Client: A phenylalanine beside a tyrosine on a helix marks the site on my target, a DUF3343 domain-containing protein from Eubacteriales.

The target sequence is: MRRPELEYLLTFSSFYKAMYARDKLMEQGIHSKQQRVPTQLLRTCGQALLVTGYDLQRIIAVLSENQISTRGIFQAVTSNGTKEYQHI

The starting nanobody, numbered sequentially rather than by an antibody scheme, is: QVQLVESGGGLVQAGGSLRLSCAASGFTSPIYLMAWYRQAPGKQRELVAAIQDDGETAYADFVKGRFTISRGNAKNTVYLQMNSLSVEDTAVYYCATEPPDSPPYGYMYWGQGTQVTVSS

Folding the sequences together gives this model.
């Protein structure tokens, strides 16, 4: 059974941009974990913020207010006990 | 208890160099990310440099190649080599690190800071 999670991976073109986004999310009380983008999701090296337990619209509002662009946002989906990330 | 201890700050003339050190202790799991921030009087705290556990680095644009972040062999120590210092680099420099991998994520542990003062 396929189950979308309240878990998003925000991807960025640089380590610095990911750090900046992390800081701006925290200013609004949105916790995130910085990590490398899984190689299965993007062909080039990149940085990501893992954000769990928050509505996507709230995350996007913070990014938009701070003029932060992403390379893509992925949602965690659990299928048959396996977690995968789906581009949204 | 989690502890971050900075050292190496001081008074230096413009054009000079300083090497900041930060030792982290009390963490129960590997430290993924260590960073230096700075705050000058009346200004917001700003990222200076960051380094991941695999050695990847990031620098703020104002660094312009003058500073180098690195980690010690044990990876619980981070350094900031600061060269070609100018008066605009005068600030309190803070070491910061990401906490363990359990939710909630995103808050940072902070050191007490070390003063860097650059005189003309």

Consultant: Every structure and binding effect here is predicted, and none is measured.

Client: In the binder's CDR3, Glu98 lies against target Arg22 and forms a salt bridge with it. Give me a call on Glu98 to Gln: keep, cut, or indifferent?

Consultant: Indifferent; predicted binding is about flat, so the starting design stays. Gln98 hydrogen-bonds to Arg22, which suggests a neutral partner can stand in for the charged one.

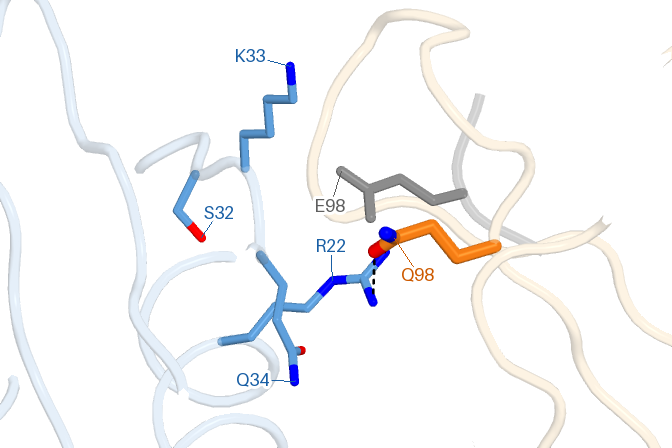
Glu98 to Gln near target Arg22 and Gln34, with the old side chain gray, the new one orange and target residues blue. Here and below, any dashes link polar atoms that lie close in one sampled model; the text goes by what most predictions agree on, which may be fewer bonds.

Client: Binder Asp54 in CDR2 pairs with target Arg36, while binder Tyr107 grazes target Arg22, Met26 and His31. Would one anticipate a change in predicted binding from Asp54 to Trp with Tyr107 to His?

Consultant: Yes, weaker binding is predicted. The variant has no reliable bound arrangement. Losing the salt bridge may contribute, but neither mutation can be singled out.

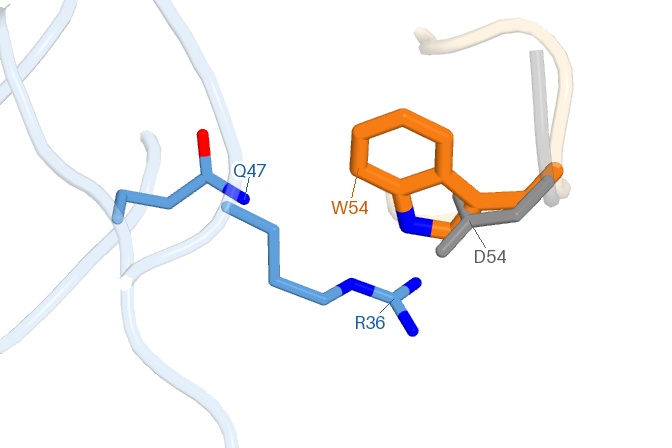
Asp54 to Trp, with target Arg36 and Gln47.

Client: Binder Leu33 in CDR1 rests on target Phe15 and Met19. Binder Tyr105 lies against target Ser32 and Lys33, with a backbone hydrogen bond to His31. Rate Leu33 to Phe with Tyr105 to Pro: helps, hurts, or neutral?

Consultant: Neutral, as modelled, so neither is adopted. Phe33 keeps both partners, Pro105 rests on Lys33, and binder Tyr32 gains contact with target Gln34. The hydrophobic patch apparently accepts a ring, though opposing effects could cancel.

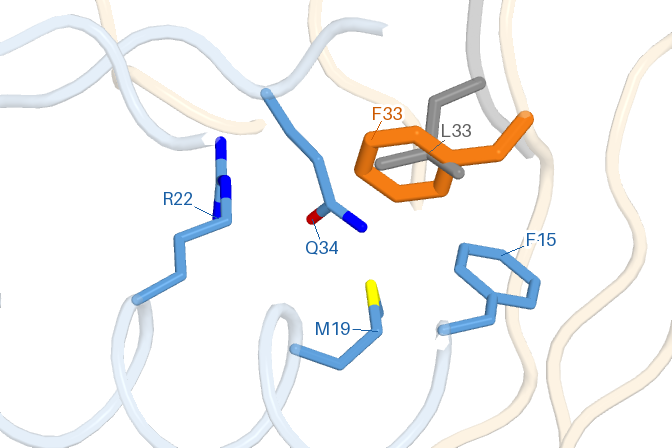
Leu33 to Phe, with target Phe15 and Met19.

Client: How would you characterise the impact on the bound state of Leu33 to His, on that same patch, plus Asp54 to Trp, at the salt bridge to target Arg36?

Consultant: The bound state is predicted to be destabilised. His33 still meets target Phe15 and Met19, and Trp54 leans on Arg36 without pairing charges. Either the lost bridge or a polar ring on a greasy surface could be responsible.

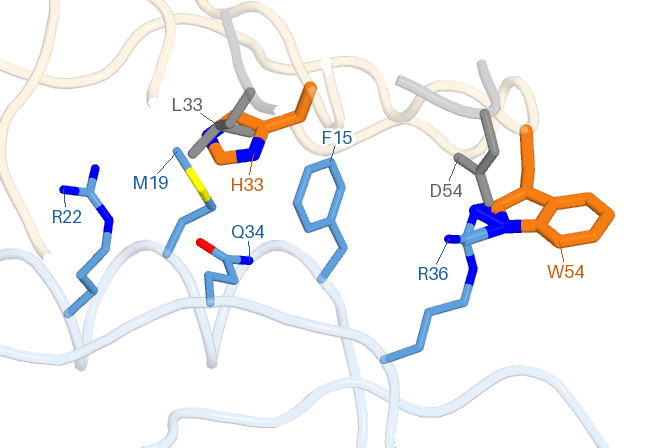
Leu33 to His and Asp54 to Trp, with target Phe15, Met19 and Arg36.

Client: Binder Pro104 in CDR3 only brushes target His31. Your call on Pro104 to Tyr: keep, cut, or indifferent?

Consultant: Cut; computed binding worsens. Tyr104 finds no lasting partner. The contacts don't explain the loss, though proline may help shape the loop.

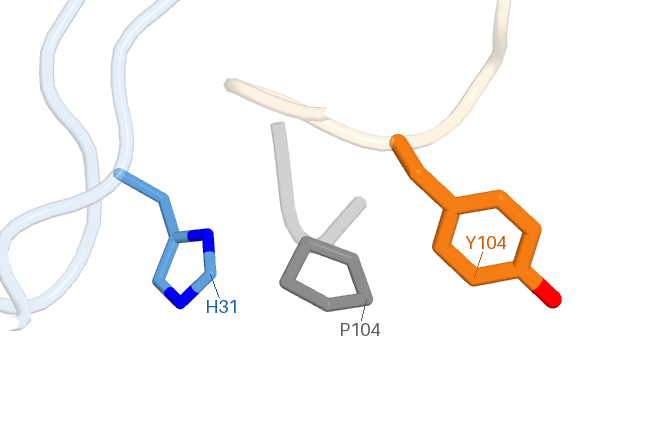
Pro104 to Tyr, with target His31.

Client: Binder Glu98 pairs with target Arg22, and binder Gly106 bonds backbone to backbone with target Ser32. Would the variant with Glu98 to Asn and Gly106 to Asn be expected to bind less well than the best design so far?

Consultant: Yes, weaker binding is expected. Asn106 keeps that bond, touches target Met26, and hydrogen-bonds to His31 and the Ile30 backbone. However, Asn98 has no stable contact, and binder Tyr105 loses its bond to His31. Asparagine may be too short at 98, outweighing the added contacts.

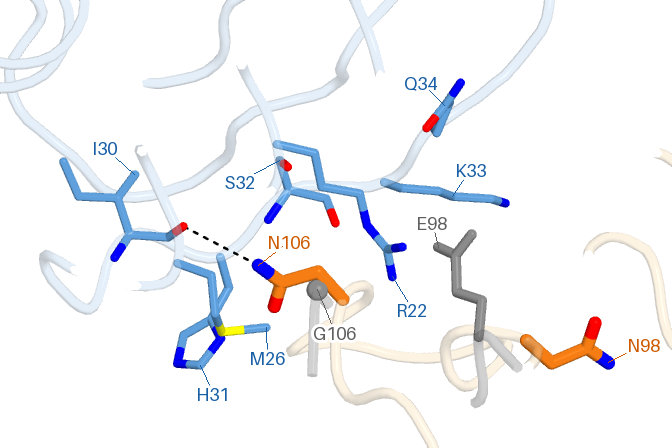
Gly106 to Asn and Glu98 to Asn, with target Arg22, Met26, Ile30, His31 and Ser32.

Client: With binder Leu33 on target Phe15 and Met19, and binder Gly106 bonded to target Ser32, rate Leu33 to Val plus Gly106 to Pro.

Consultant: Hurts, by prediction. Val33 keeps both partners, but Pro106 merely skims target His31. Proline lacks an amide hydrogen and restricts the backbone, which may explain the lost bond; the shorter valine could also contribute.

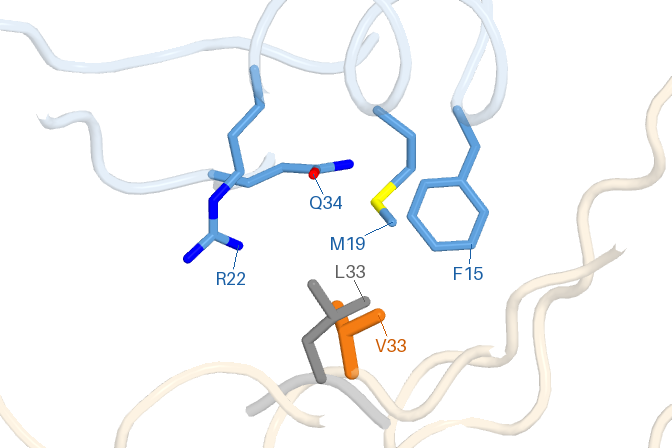
Leu33 to Val, with target Phe15 and Met19.

Client: How would you characterise Glu98 to Gln with Tyr105 to Ser? The glutamate pairs with target Arg22, and the tyrosine runs along target His31, Ser32 and Lys33.

Consultant: The modelled bound state is stabilised, making this the best design so far. Gln98 hydrogen-bonds to target Arg22 and the Gln34 backbone. Binder Tyr32 and Leu33 also reach Gln34, and Tyr32 bonds to the target's Arg36 backbone. Ser105 makes little contact, and binder Gly106 releases target Ser32. Since Gln98 alone is neutral, the serine matters, by itself or in combination, perhaps by letting the binder settle against the strand.

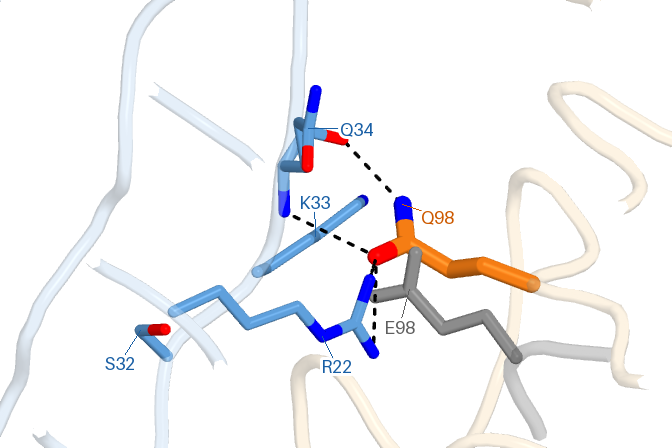
Glu98 to Gln, with target Arg22, Ser32, Lys33 and Gln34.

Client: Binder Gln98 now links target Arg22 and Gln34. Give me a call on Gln98 to Arg.

Consultant: Cut; predicted binding worsens greatly, and no dependable complex emerges. A long, positive side chain probably repels Arg22 or crowds it.

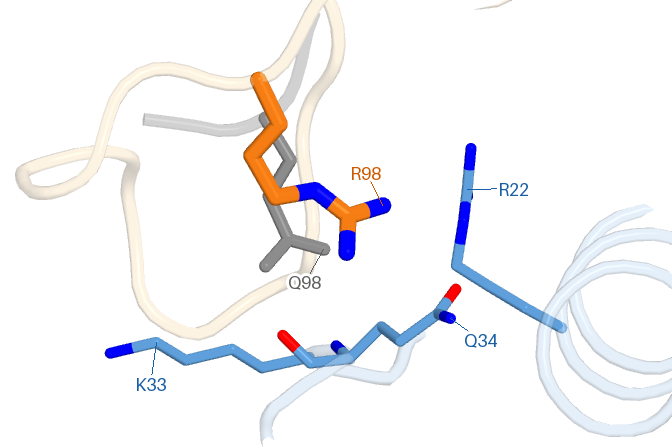
Gln98 to Arg, with target Arg22, Lys33 and Gln34.

Client: Binder Pro100 in CDR3 makes a backbone hydrogen bond to target Lys33. Would the Pro100 to Lys variant be expected to bind less well?

Consultant: No; better binding is predicted, and the mutation is carried forward. Lys100 hardly contacts Lys33, but the backbones of binder Ser102 and Ser105 gain bonds to target Lys33 and Ser32 respectively. The benefit probably comes from the loop rearranging.

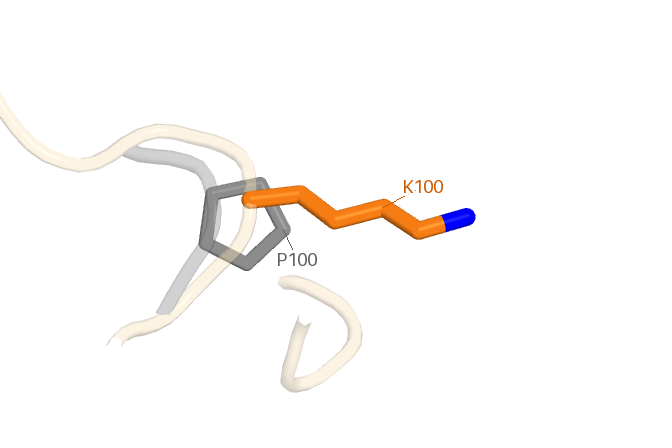
Pro100 to Lys, with no target residue near enough to draw.

Client: In CDR2, binder Gln52 sits against target Phe15 and hydrogen-bonds to target Gln47. Rate Gln52 to Tyr: helps, hurts, or neutral?

Consultant: Hurts badly, in the prediction. The variant cannot be placed with confidence, so crowding by the rigid ring is only an inference.

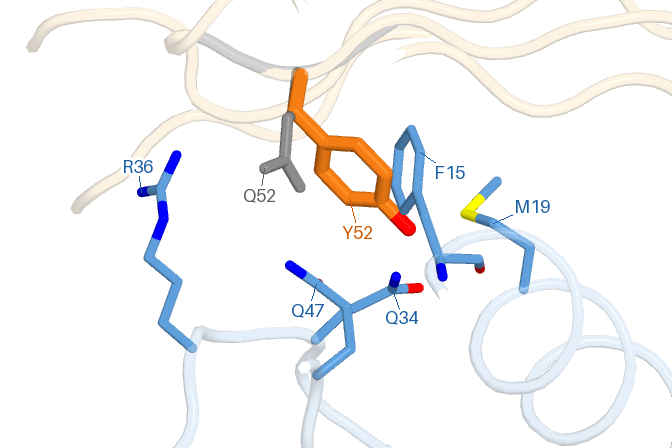
Gln52 to Tyr laid onto the earlier design's pose, with target Phe15, Arg36 and Gln47.

Client: From those same contacts with target Phe15 and Gln47, how would you characterise the impact of Gln52 to Leu?

Consultant: The computed bound state is stabilised, and this becomes the best design so far. Leu52 stays on Phe15, although the Gln47 bond goes, as does binder Ser105's bond to target Ser32. A nonpolar side chain of similar size seems to suit the ring well enough to compensate.

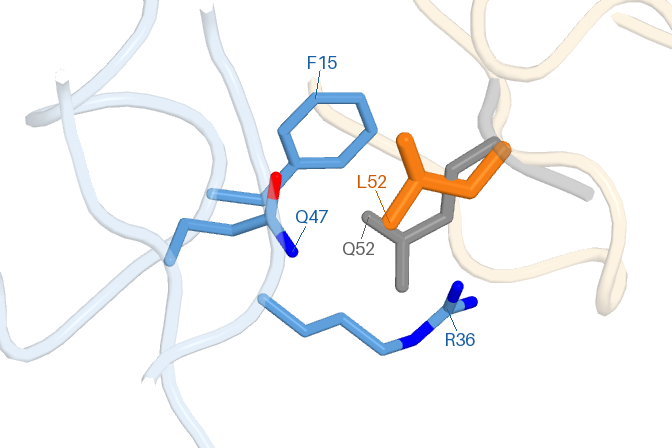
Gln52 to Leu, with target Phe15, Arg36 and Gln47.

Client: Binder Gln98 bonds to target Arg22 and the Gln34 backbone. Keep, cut, or indifferent on Gln98 to His?

Consultant: Cut; modelled binding worsens. His98 retains the Gln34 bond and touches target Lys33 but drops Arg22, while binder Ala50 loses target Met19. Glutamine appears better shaped to span helix and strand.

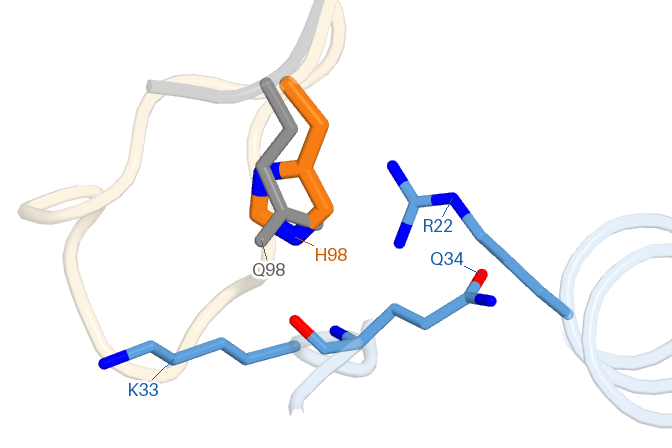
Gln98 to His, with target Arg22, Lys33 and Gln34.

Client: Binder Ala50 in CDR2 contacts target Phe15 and Met19. Would one anticipate a change in predicted binding from Ala50 to Phe?

Consultant: Yes, far weaker binding is predicted, with no trustworthy placement. Alanine probably occupies a space too tight for a ring.

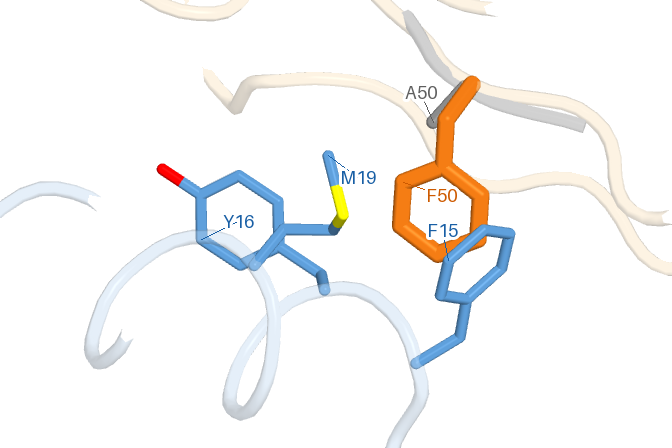
Ala50 to Phe laid onto the earlier design's pose, with target Phe15, Tyr16 and Met19.

Client: Binder Ala58 touches target Phe15 and Tyr16, alongside Ala50's contact with Phe15 and Met19. Rate Ala50 to Gly with Ala58 to Arg.

Consultant: Hurts a great deal, as computed. Gly50 scarcely reaches Phe15, and Arg58 keeps Phe15 but loses Tyr16. Contacts shift elsewhere too, with binder Ala60 gaining Tyr16 and binder Leu33 losing target Gln34. A poorer fit over the helix is plausible, from either mutation or both.

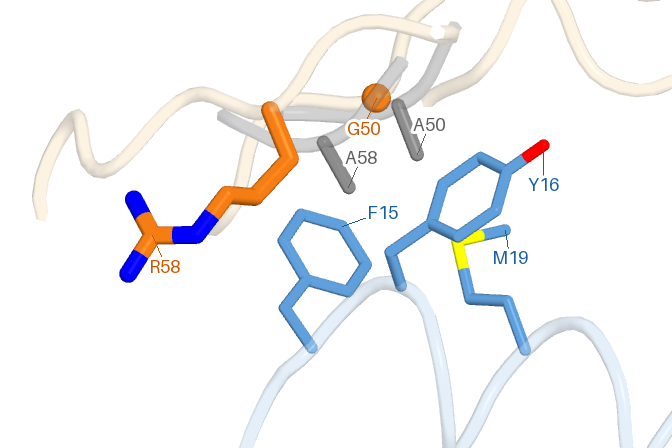
Ala58 to Arg and Ala50 to Gly, with target Phe15, Tyr16 and Met19.

Client: Binder Asp53 forms a salt bridge with target Arg36, and binder Ser102's backbone bonds to target Lys33. How would you characterise Asp53 to Asn with Ser102 to Arg?

Consultant: The bound state is predicted to be destabilised. Asn53 has no persistent contact, Arg102 only grazes Lys33, and binder Tyr32 no longer rests on Arg36, though binder Gln98 gains Lys33. Both mutations make the binder more positive, which probably suits this basic strand poorly.

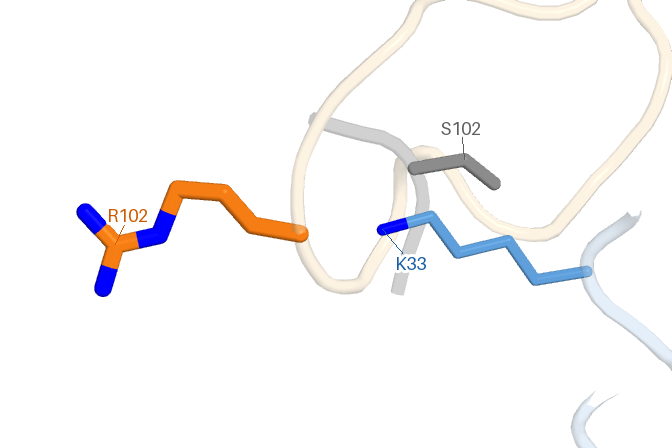
Ser102 to Arg near target Lys33, with the old binder laid onto the new pose.

Client: Binder Gly106 now makes a backbone bond to target Arg22, and binder Ala50 sits on target Phe15 and Met19. Your call on Ala50 to Trp with Gly106 to Tyr?

Consultant: Cut; expected binding falls sharply, and no convincing complex forms. Bulk at 50 could suffice, judging by phenylalanine there, but the tyrosine's share is unknown.

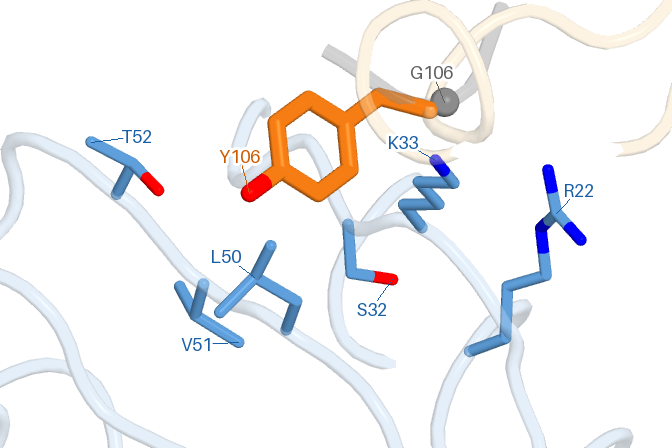
Gly106 to Tyr laid onto the earlier design's pose, with target Arg22, Ser32 and Lys33.

Client: Which design comes out best overall?

Consultant: The one carrying Gln52 to Leu, Glu98 to Gln, Pro100 to Lys and Tyr105 to Ser. It is predicted to bind far better than the start, with a confidently modelled interface.

Its sequence is: QVQLVESGGGLVQAGGSLRLSCAASGFTSPIYLMAWYRQAPGKQRELVAAILDDGETAYADFVKGRFTISRGNAKNTVYLQMNSLSVEDTAVYYCATQPKDSPPSGYMYWGQGTQVTVSS

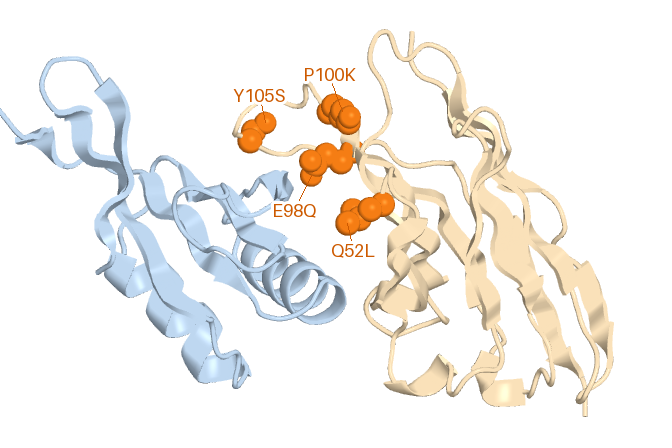
The whole final complex, with the target pale blue, the binder pale orange and side chains that differ from the start as orange spheres.

Client: What does this target want from a binder?

Consultant: The predictions favor a close, nonpolar fit over target Phe15, Tyr16 and Met19, supplied by binder leucines at 33, 47 and 52 and small alanines at 50 and 58. Around that patch they favor polar partners. Binder Asp53 and Asp54 pair with target Arg36, binder Tyr32 bonds to that arginine's backbone and to target Gln47, and framework Tyr37 bonds to target Asp23.

In CDR3, they favor glutamine at 98, linking target Arg22 and Gln34, together with serine at 105, lysine replacing proline at 100, and proline retained at 104. They argue against aromatic bulk at 50 or 52, and against arginine or histidine at 98. Removing either aspartate or replacing Gly106 also looks unfavorable, though that evidence comes only from paired mutations.